Side-chain replacements in a nanobody against an XRE family regulator

Target, an XRE family transcriptional regulator from Desulfatibacillum (possibly a single domain of it): MSGLEKKIGKRIAELRIENNLTQAQLAEAMGLSVESISRMERGVTFPSVKTLARVAEALGSSLKQFFDFDEDEGQGDGYQLELAKLIAQIKNLDEGEVALLRKILREIEKWKDGR

Starting nanobody (VHH): EVQLVESGGGLVQPGGSLRLSCAASGRTLSDYSMAWFRQAPGQEREFVAGIWRFEGATLYADSVRGRFTNSRDNSKNTLYLQMNSLRAEDTAVYYCAALDPDKRGLNVNPAAYAYWGQGTLVTVSS

The two are predicted to dock like this:
């Protein structure tokens, strides 16, 4: 399996989780089998450019974003999953709630720096 | 901004049918991904059916798949939910909702939806 298939598959999984979808739900929306989605996400198959474009559109993204990634993989899969869940939660917040969250994060950073 | 108004709720016997309508104003409905949610007393809102502007793709909750049909009539700027083979557990207030176009595509989480109607009550009882 090439690194590209795995990176594309990982990106699909991250975006799906950001949109609060199971593999079965994405498959239903796409008119594909759950196994097809699972194989794409695990990097076992490389979907056609047309299929990638359809997946990107269904997830509110673009084909460019599937290929617009750095080779920096210093973070583990568990971290990336938690980050995707956090991003999904943040995207549901209004502007005032986001501003409050940023203030909280700044206070945590100050506390960490003063440790 | 889009304004949404649901109608078509009412009392129906088990096995019966209802069609809910969600009329949109202020904006063209086809610019939005839309979903139906429902809320039974004492429960959280749950996803029922979605229709996305992407190719008109549809998604249904497992509990309603095969019984409910979500559709859109762009000429009337209206979303429909055809509910067949209704059961007592389908009793709920039904809401239509629209995603903010600036947010991600498909989503089953009610917190993702920016625009909501006021709801229409469906009661399934003998």
């Amino acid at each position: 399996m090439s690194g590209l298939e795995k990176k594309i598959g990982k990106r699909i999984a991250e975006l799906r989780i950001e949109n609060n979808l199971t593999q079965a739900q994405l498959a239903e929306a796409m008119g594909l089998s759950v196994e097809s989605i699972s194989r794409m996400e695990r990097g076992v198959t490389f979907p056609s450019v047309k299929t990638l474009a359809r997946v990107a559109e269904a997830l509110g993204s673009s084909l460019k974003q599937f290929f617009d990634f750095d080779e920096d993989e210093g973070q583990g899969d568990g971290y990336q999953l938690e980050l995707a869940k956090l991003i999904a939660q943040i995207k549901n917040l209004d502007e005032g709630e986001v501003a409050l969250l940023r203030k909280i994060l700044r206070e945590i950073e100050k506390w960490k720096d003063g440790r | 901004e889009v304004q949404l108004v649901e109608s078509g709720g009412g009392l129906v016997q088990p096995g019966g049918s209802l069609r809910l309508s969600c009329a949109a104003s202020g904006r063209t409905l086809s610019d939005y991904s839309m979903a139906w949610f429902r809320q039974a007393p004492g429960q959280e809102r749950e996803f029922v059916a979605g229709i996305w502007r992407f190719e008109g793709a549809t998604l249904y909750a497992d509990s309603v798949r095969g019984r409910f049909t979500n559709s859109r009539d762009n000429s009337k700027n209206t979303l429909y939910l055809q509910m067949n083979s209704l059961r007592a557990e389908d009793t709920a207030v039904y809401y239509c909702a629209a995603l903010d176009p600036d947010k991600r595509g498909l989503n089953v989480n009610p917190a993702a939806y920016a625009y909501w109607g006021q709801g229409t009550l469906v009661t399934v009882s003998s």

The site centred on two largely helical stretches of the target, N19 to M30 and R54 to G60, with K91 and N92 also involved. It combined the nonpolar L21, A29, M30 and A58 with polar and charged residues such as N20, Q25, E28, R54 and E57. The nanobody met it with CDR2, CDR3 and framework residues Y60 and R65. Numbering is sequential along each chain, without an antibody scheme.

All structures and effects on binding were computed, from a model's assessment of the predicted interface, and none was measured. Each mutant was made from and compared with the reference, meaning the best design up to that point. Every replacement was in the nanobody.

1. R104→L and G105→T were made together in CDR3. R104 had grazed target G60, and G105 had lain lightly against target N19, A58, L59 and G60. The mutant ranked far lower, and the starting design remained the reference. The model could not place it reliably. Losing arginine's charge or putting a β-branched residue into the loop may have been responsible, but the pair could not be separated.

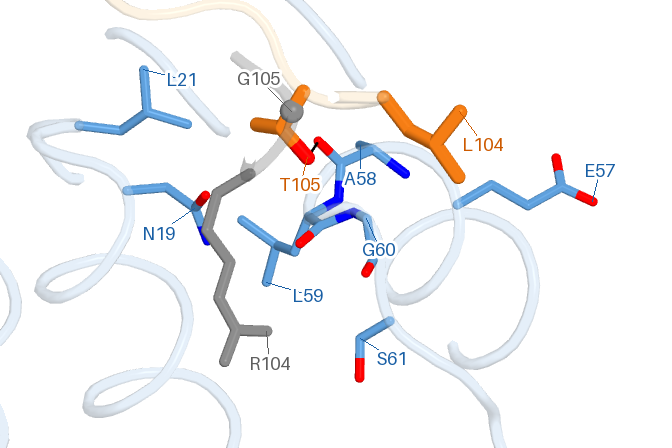
R104→L and G105→T near target N19, A58, L59 and G60, with old side chains in gray, new ones in orange and target residues in blue. Only one of the repeated predictions is pictured each time, with dashes for its possible hydrogen bonds; the text counts only contacts that most of the models share.

2. V108→L lengthened a CDR3 side chain that had rested against target N20. Predicted binding was reduced, and the replacement was dropped. No dependable pose emerged. Leucine is as nonpolar as valine, so the likely difficulty was its size or shape.

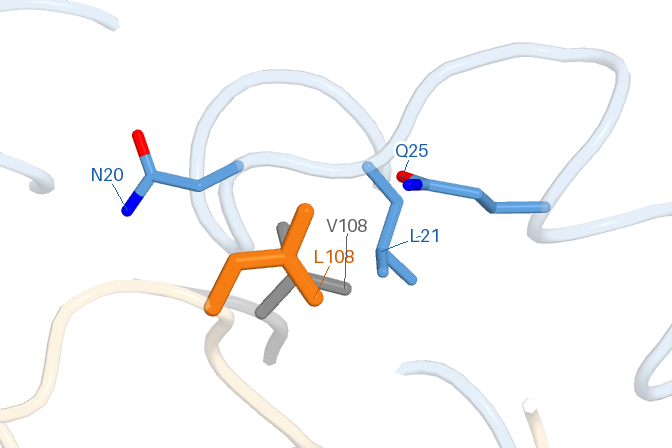
V108→L beside target N20, L21 and Q25.

3. L59→D put an acid in CDR2, where leucine had lain against target Q25 and E28. This mutant underperformed badly in silico and was set aside. Its position on the target was uncertain. Aspartate probably offered too little nonpolar surface while bringing a negative charge close to that of E28.

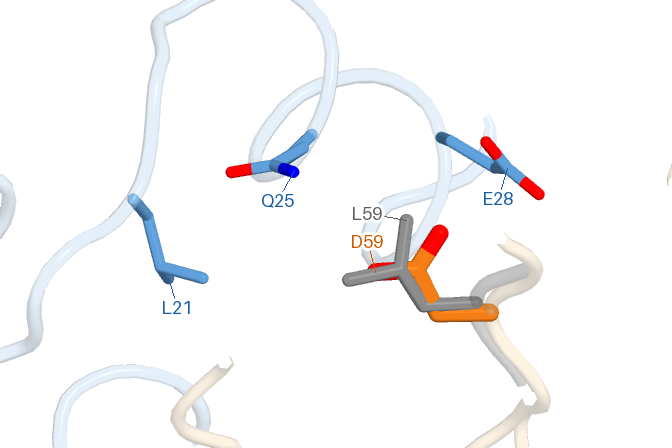
L59→D, laid onto the reference pose, with target L21, Q25 and E28.

4. K103→R and N109→Q were combined in CDR3. K103 had hydrogen-bonded to the backbone of target K91, and N109 had touched target N20. The mutant ranked higher and became the reference, carrying both replacements forward. R103 made no lasting contact with the target, while Q109 stayed against N20. The bond to K91 thus seemed dispensable, but the contacts did not explain the gain, and neither replacement could be credited alone.

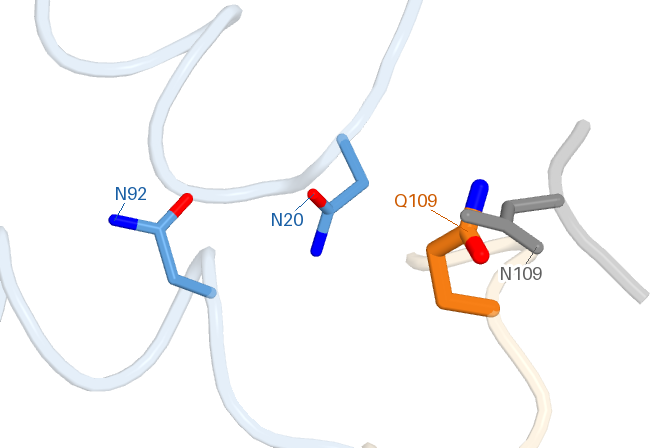
N109→Q with target N20 and N92.

5. F54→S removed a CDR2 ring that, in the new reference, had leaned on target R54, E57 and A58. The replacement was predicted to diminish binding sharply and was not kept. The model found no convincing arrangement for the complex. A small, polar serine presumably could not cover the stretch of helix that phenylalanine had.

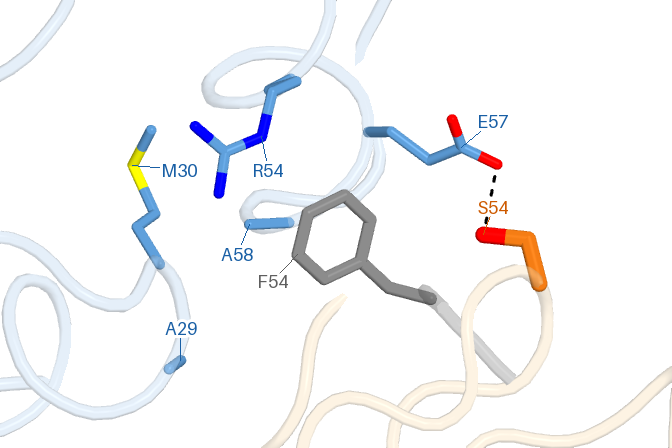
F54→S facing target M30, R54, E57 and A58.

6. L106→R changed a CDR3 residue nestled among target L21, A29 and A58, with its backbone hydrogen-bonded to target N19 and A58. The mutant was expected to be a much weaker binder, so leucine stayed. No trustworthy pose was obtained. This nonpolar patch probably offered arginine neither enough room nor a partner for its charge.

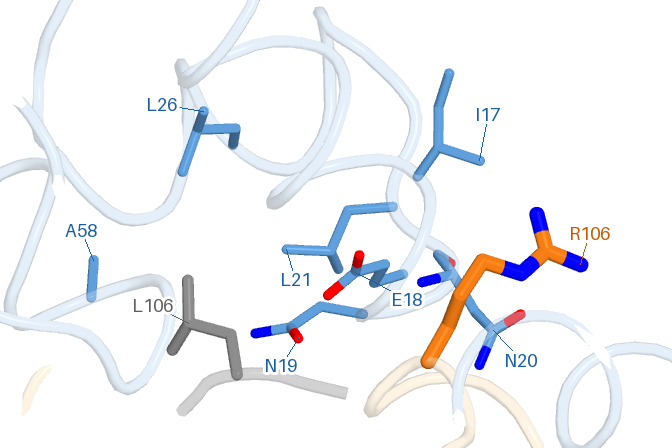
L106→R, laid onto the reference pose, near target N19, L21, L26 and A58.

7. Y115→F removed a hydroxyl from a CDR3 residue that had no consistent contact with the target. Predicted binding was essentially unchanged, and the reference stood. Phenylalanine did not engage the target either, which suggested that the hydroxyl mattered little to the interface.

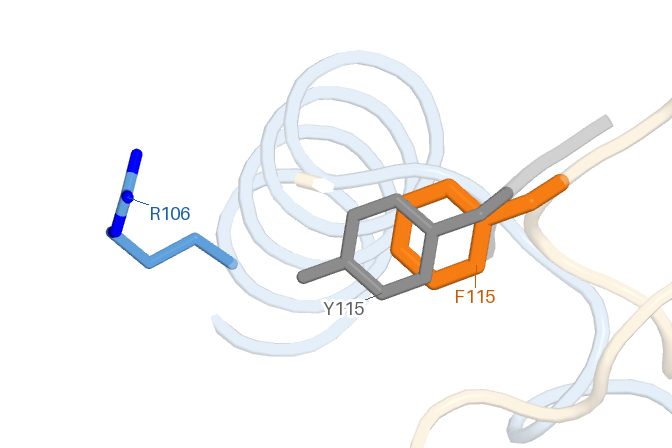
Y115→F with target R106.

8. P110→D exchanged a rigid CDR3 residue, clear of the target, for an acidic one. The mutant ranked about level with the reference and was not adopted. D110 also stayed clear, although neighbouring A111 gained a contact with target N92. That addition at the edge of the site apparently counted for little.

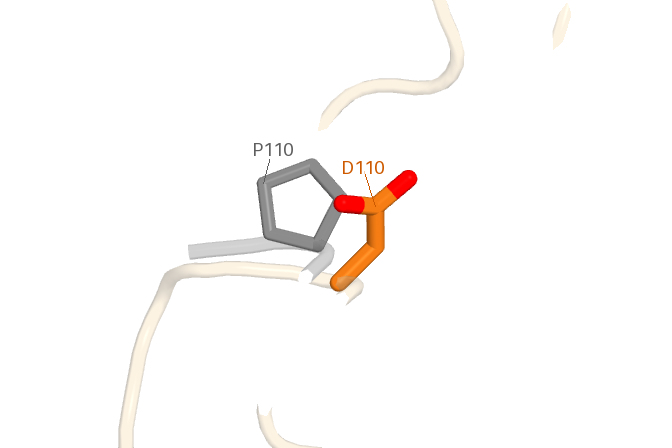
P110→D, with no target residue close enough to be drawn.

9. E55→D in CDR2 was paired with L106→Y in CDR3. E55 had formed a salt bridge with target R54, and L106 had occupied the patch of target L21, A29 and A58. The pair underperformed in silico, and both were discarded. The binding geometry was left unresolved. The shorter acid may have struggled to reach R54, or tyrosine may have been too bulky for the patch, or both.

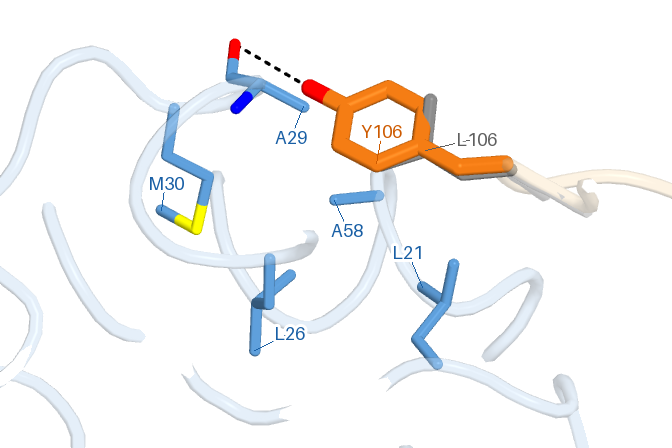
L106→Y among target L21, L26, A29, M30 and A58.

10. V108→L was tried again, now in the reference carrying R103 and Q109, where valine had touched target L21 and Q25. It ranked lower and was rejected. Once more the model could not settle on a pose. The same result in two backgrounds supported the inference that leucine's shape fitted this position poorly.

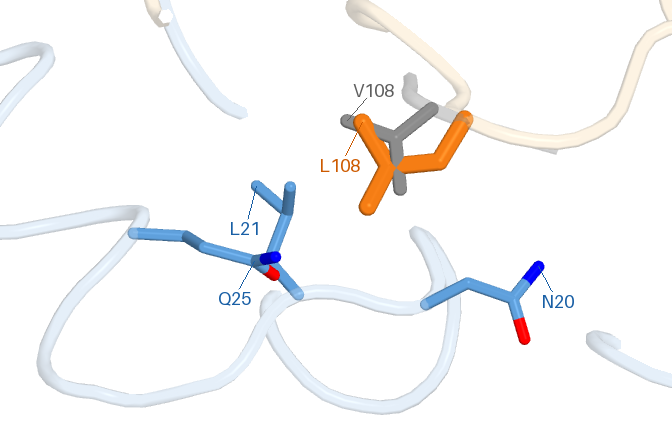
V108→L next to target N20, L21 and Q25.

11. F54→H and D100→H placed histidines in CDR2 and CDR3. F54 had covered target R54, E57 and A58, whereas D100 had made no regular contact with the target. Predicted binding was greatly reduced, and neither was retained. The complex could not be modelled with confidence. A smaller, more polar ring at 54 would fit the earlier loss with serine, but D100→H might also have disturbed CDR3.

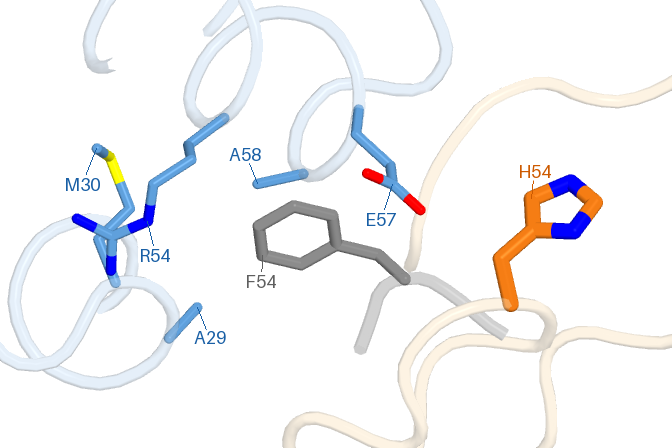
F54→H opposite target M30, R54, E57 and A58.

12. P110→A put a small nonpolar residue in place of the proline that had stood apart from the target. The mutant neither outperformed nor underperformed in silico, so proline remained. Alanine likewise made no sustained contact. Together with the aspartate result, this suggested that the loop did not depend on proline's rigidity here.

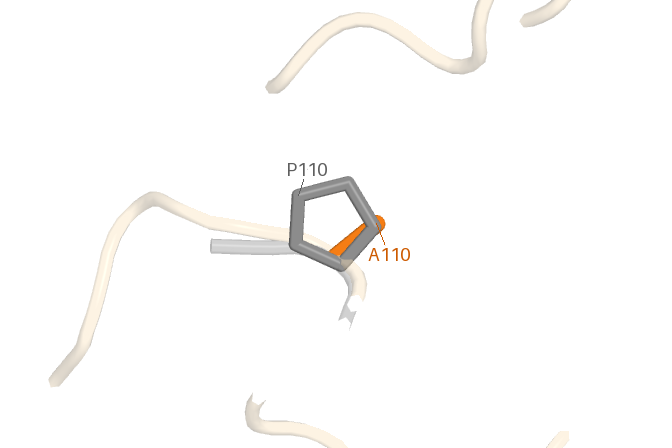
P110→A, with no target residue within drawing range.

13. L59→F introduced an aromatic ring in CDR2, where leucine had met target Q25 and E28. It was predicted to boost binding, and the mutant became the reference. F59 kept both partners, but the pose shifted. Nanobody W52 came against target M30, E57 and A58, while F54 left target R54 and A58, and L106 left target L21. The broad ring may have suited the hydrocarbon portions of Q25 and E28, and the gain may also have come from bringing W52 into the interface.

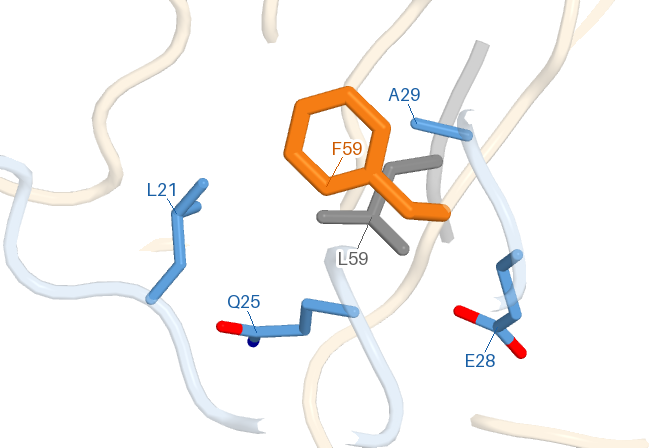
L59→F with target L21, Q25, E28 and A29.

14. G105→E added an acidic side chain in CDR3, where glycine had skimmed target N19, A58, L59 and G60. The mutant outperformed the reference in silico and took its place. E105 itself made only glancing contacts, now including target E57. Its neighbour R104, however, came against that E57 and formed a salt bridge with it. L106 regained target L21, while L106 and N107 both lost their hydrogen bonds to target N19. The benefit was probably indirect, through a loop rearrangement that paired R104 with the target acid.

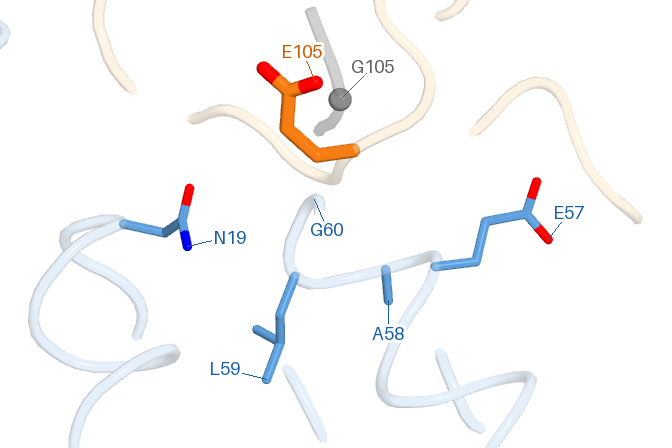
G105→E near target N19, E57, A58, L59 and G60, with the earlier nanobody laid onto the new pose.

15. F59→Y added a hydroxyl to the CDR2 ring that had lain across target Q25 and E28. Predicted binding stayed about the same, and phenylalanine was kept. Y59 touched Q25 but no longer E28, and nanobody Q109 lost its contact with target N20. The shared aromatic ring seemed to be what counted, with no net benefit from the hydroxyl.

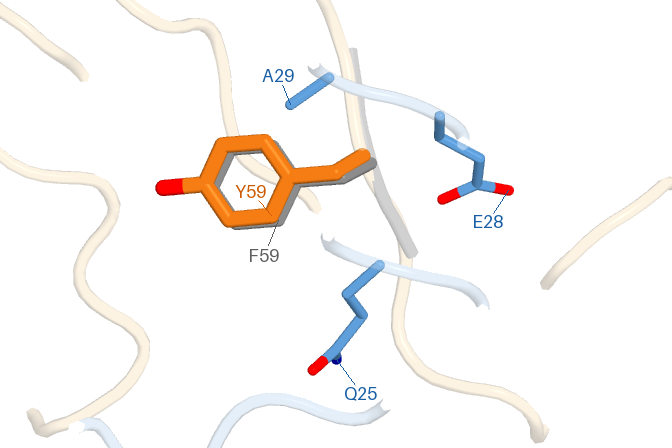
F59→Y alongside target Q25, E28 and A29.

16. E105→D and V108→I were made together in CDR3. E105 had brushed target N19 and E57 to G60, and V108 had sat against target N20 and L21. The mutant was expected to be a weaker binder and was not taken forward. D105 kept the same faint contacts, while I108 held N20 but lost L21. A poor fit for a larger residue at 108 would agree with the leucine results, although the shorter acid at 105 could have contributed.

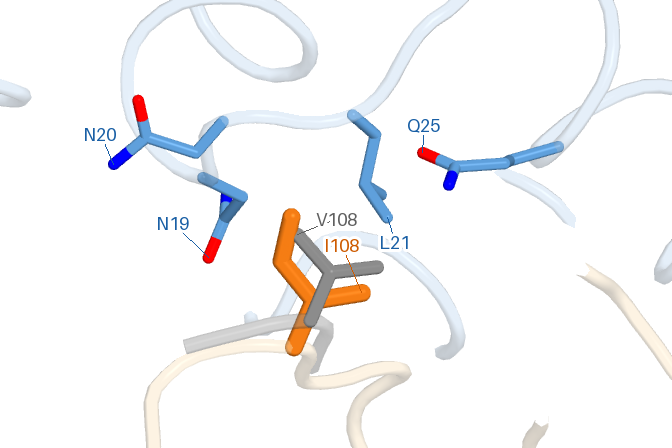
V108→I with target N19, N20, L21 and Q25.

The best design overall was mutant 14, carrying L59→F, K103→R, G105→E and N109→Q. It ranked far higher than the starting nanobody, and its predicted interface was moderately confident.

Final nanobody: EVQLVESGGGLVQPGGSLRLSCAASGRTLSDYSMAWFRQAPGQEREFVAGIWRFEGATFYADSVRGRFTNSRDNSKNTLYLQMNSLRAEDTAVYYCAALDPDRRELNVQPAAYAYWGQGTLVTVSS

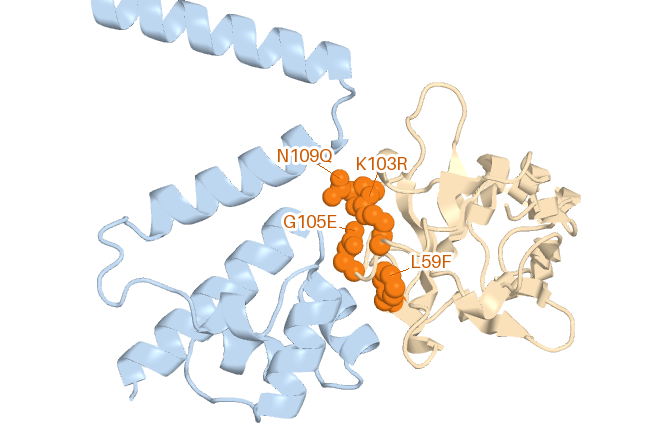
The final complex, with the target in pale blue, the nanobody in pale orange and side chains that differ from the start as orange spheres.

For this target, the predictions favored nonpolar side chains of the right shape against the helices. These were an aromatic residue at nanobody position 59 over target Q25 and E28, phenylalanine at 54 near target E57, leucine at 106 among target L21, A29 and A58, and valine at 108 against target N20 and L21. W52, never replaced, covered target M30, E57 and A58.

Around these, the favored design paired opposite charges: nanobody E55 with target R54, R65 with target E28, and R104 with target E57. The last pairing appeared with glutamate at 105. Backbone hydrogen bonds tied nanobody Y60 to target Q25 and E28, and L106 to target A58. R103 and Q109 were favored as a pair, while positions 110 and 115 tolerated the replacements tried.

The predictions argued against a small polar residue at 54, an acid at 59, arginine at 106 and leucine at 108. Histidine at 54, tyrosine at 106 and isoleucine at 108 also looked unpromising, though each was tested only alongside another replacement.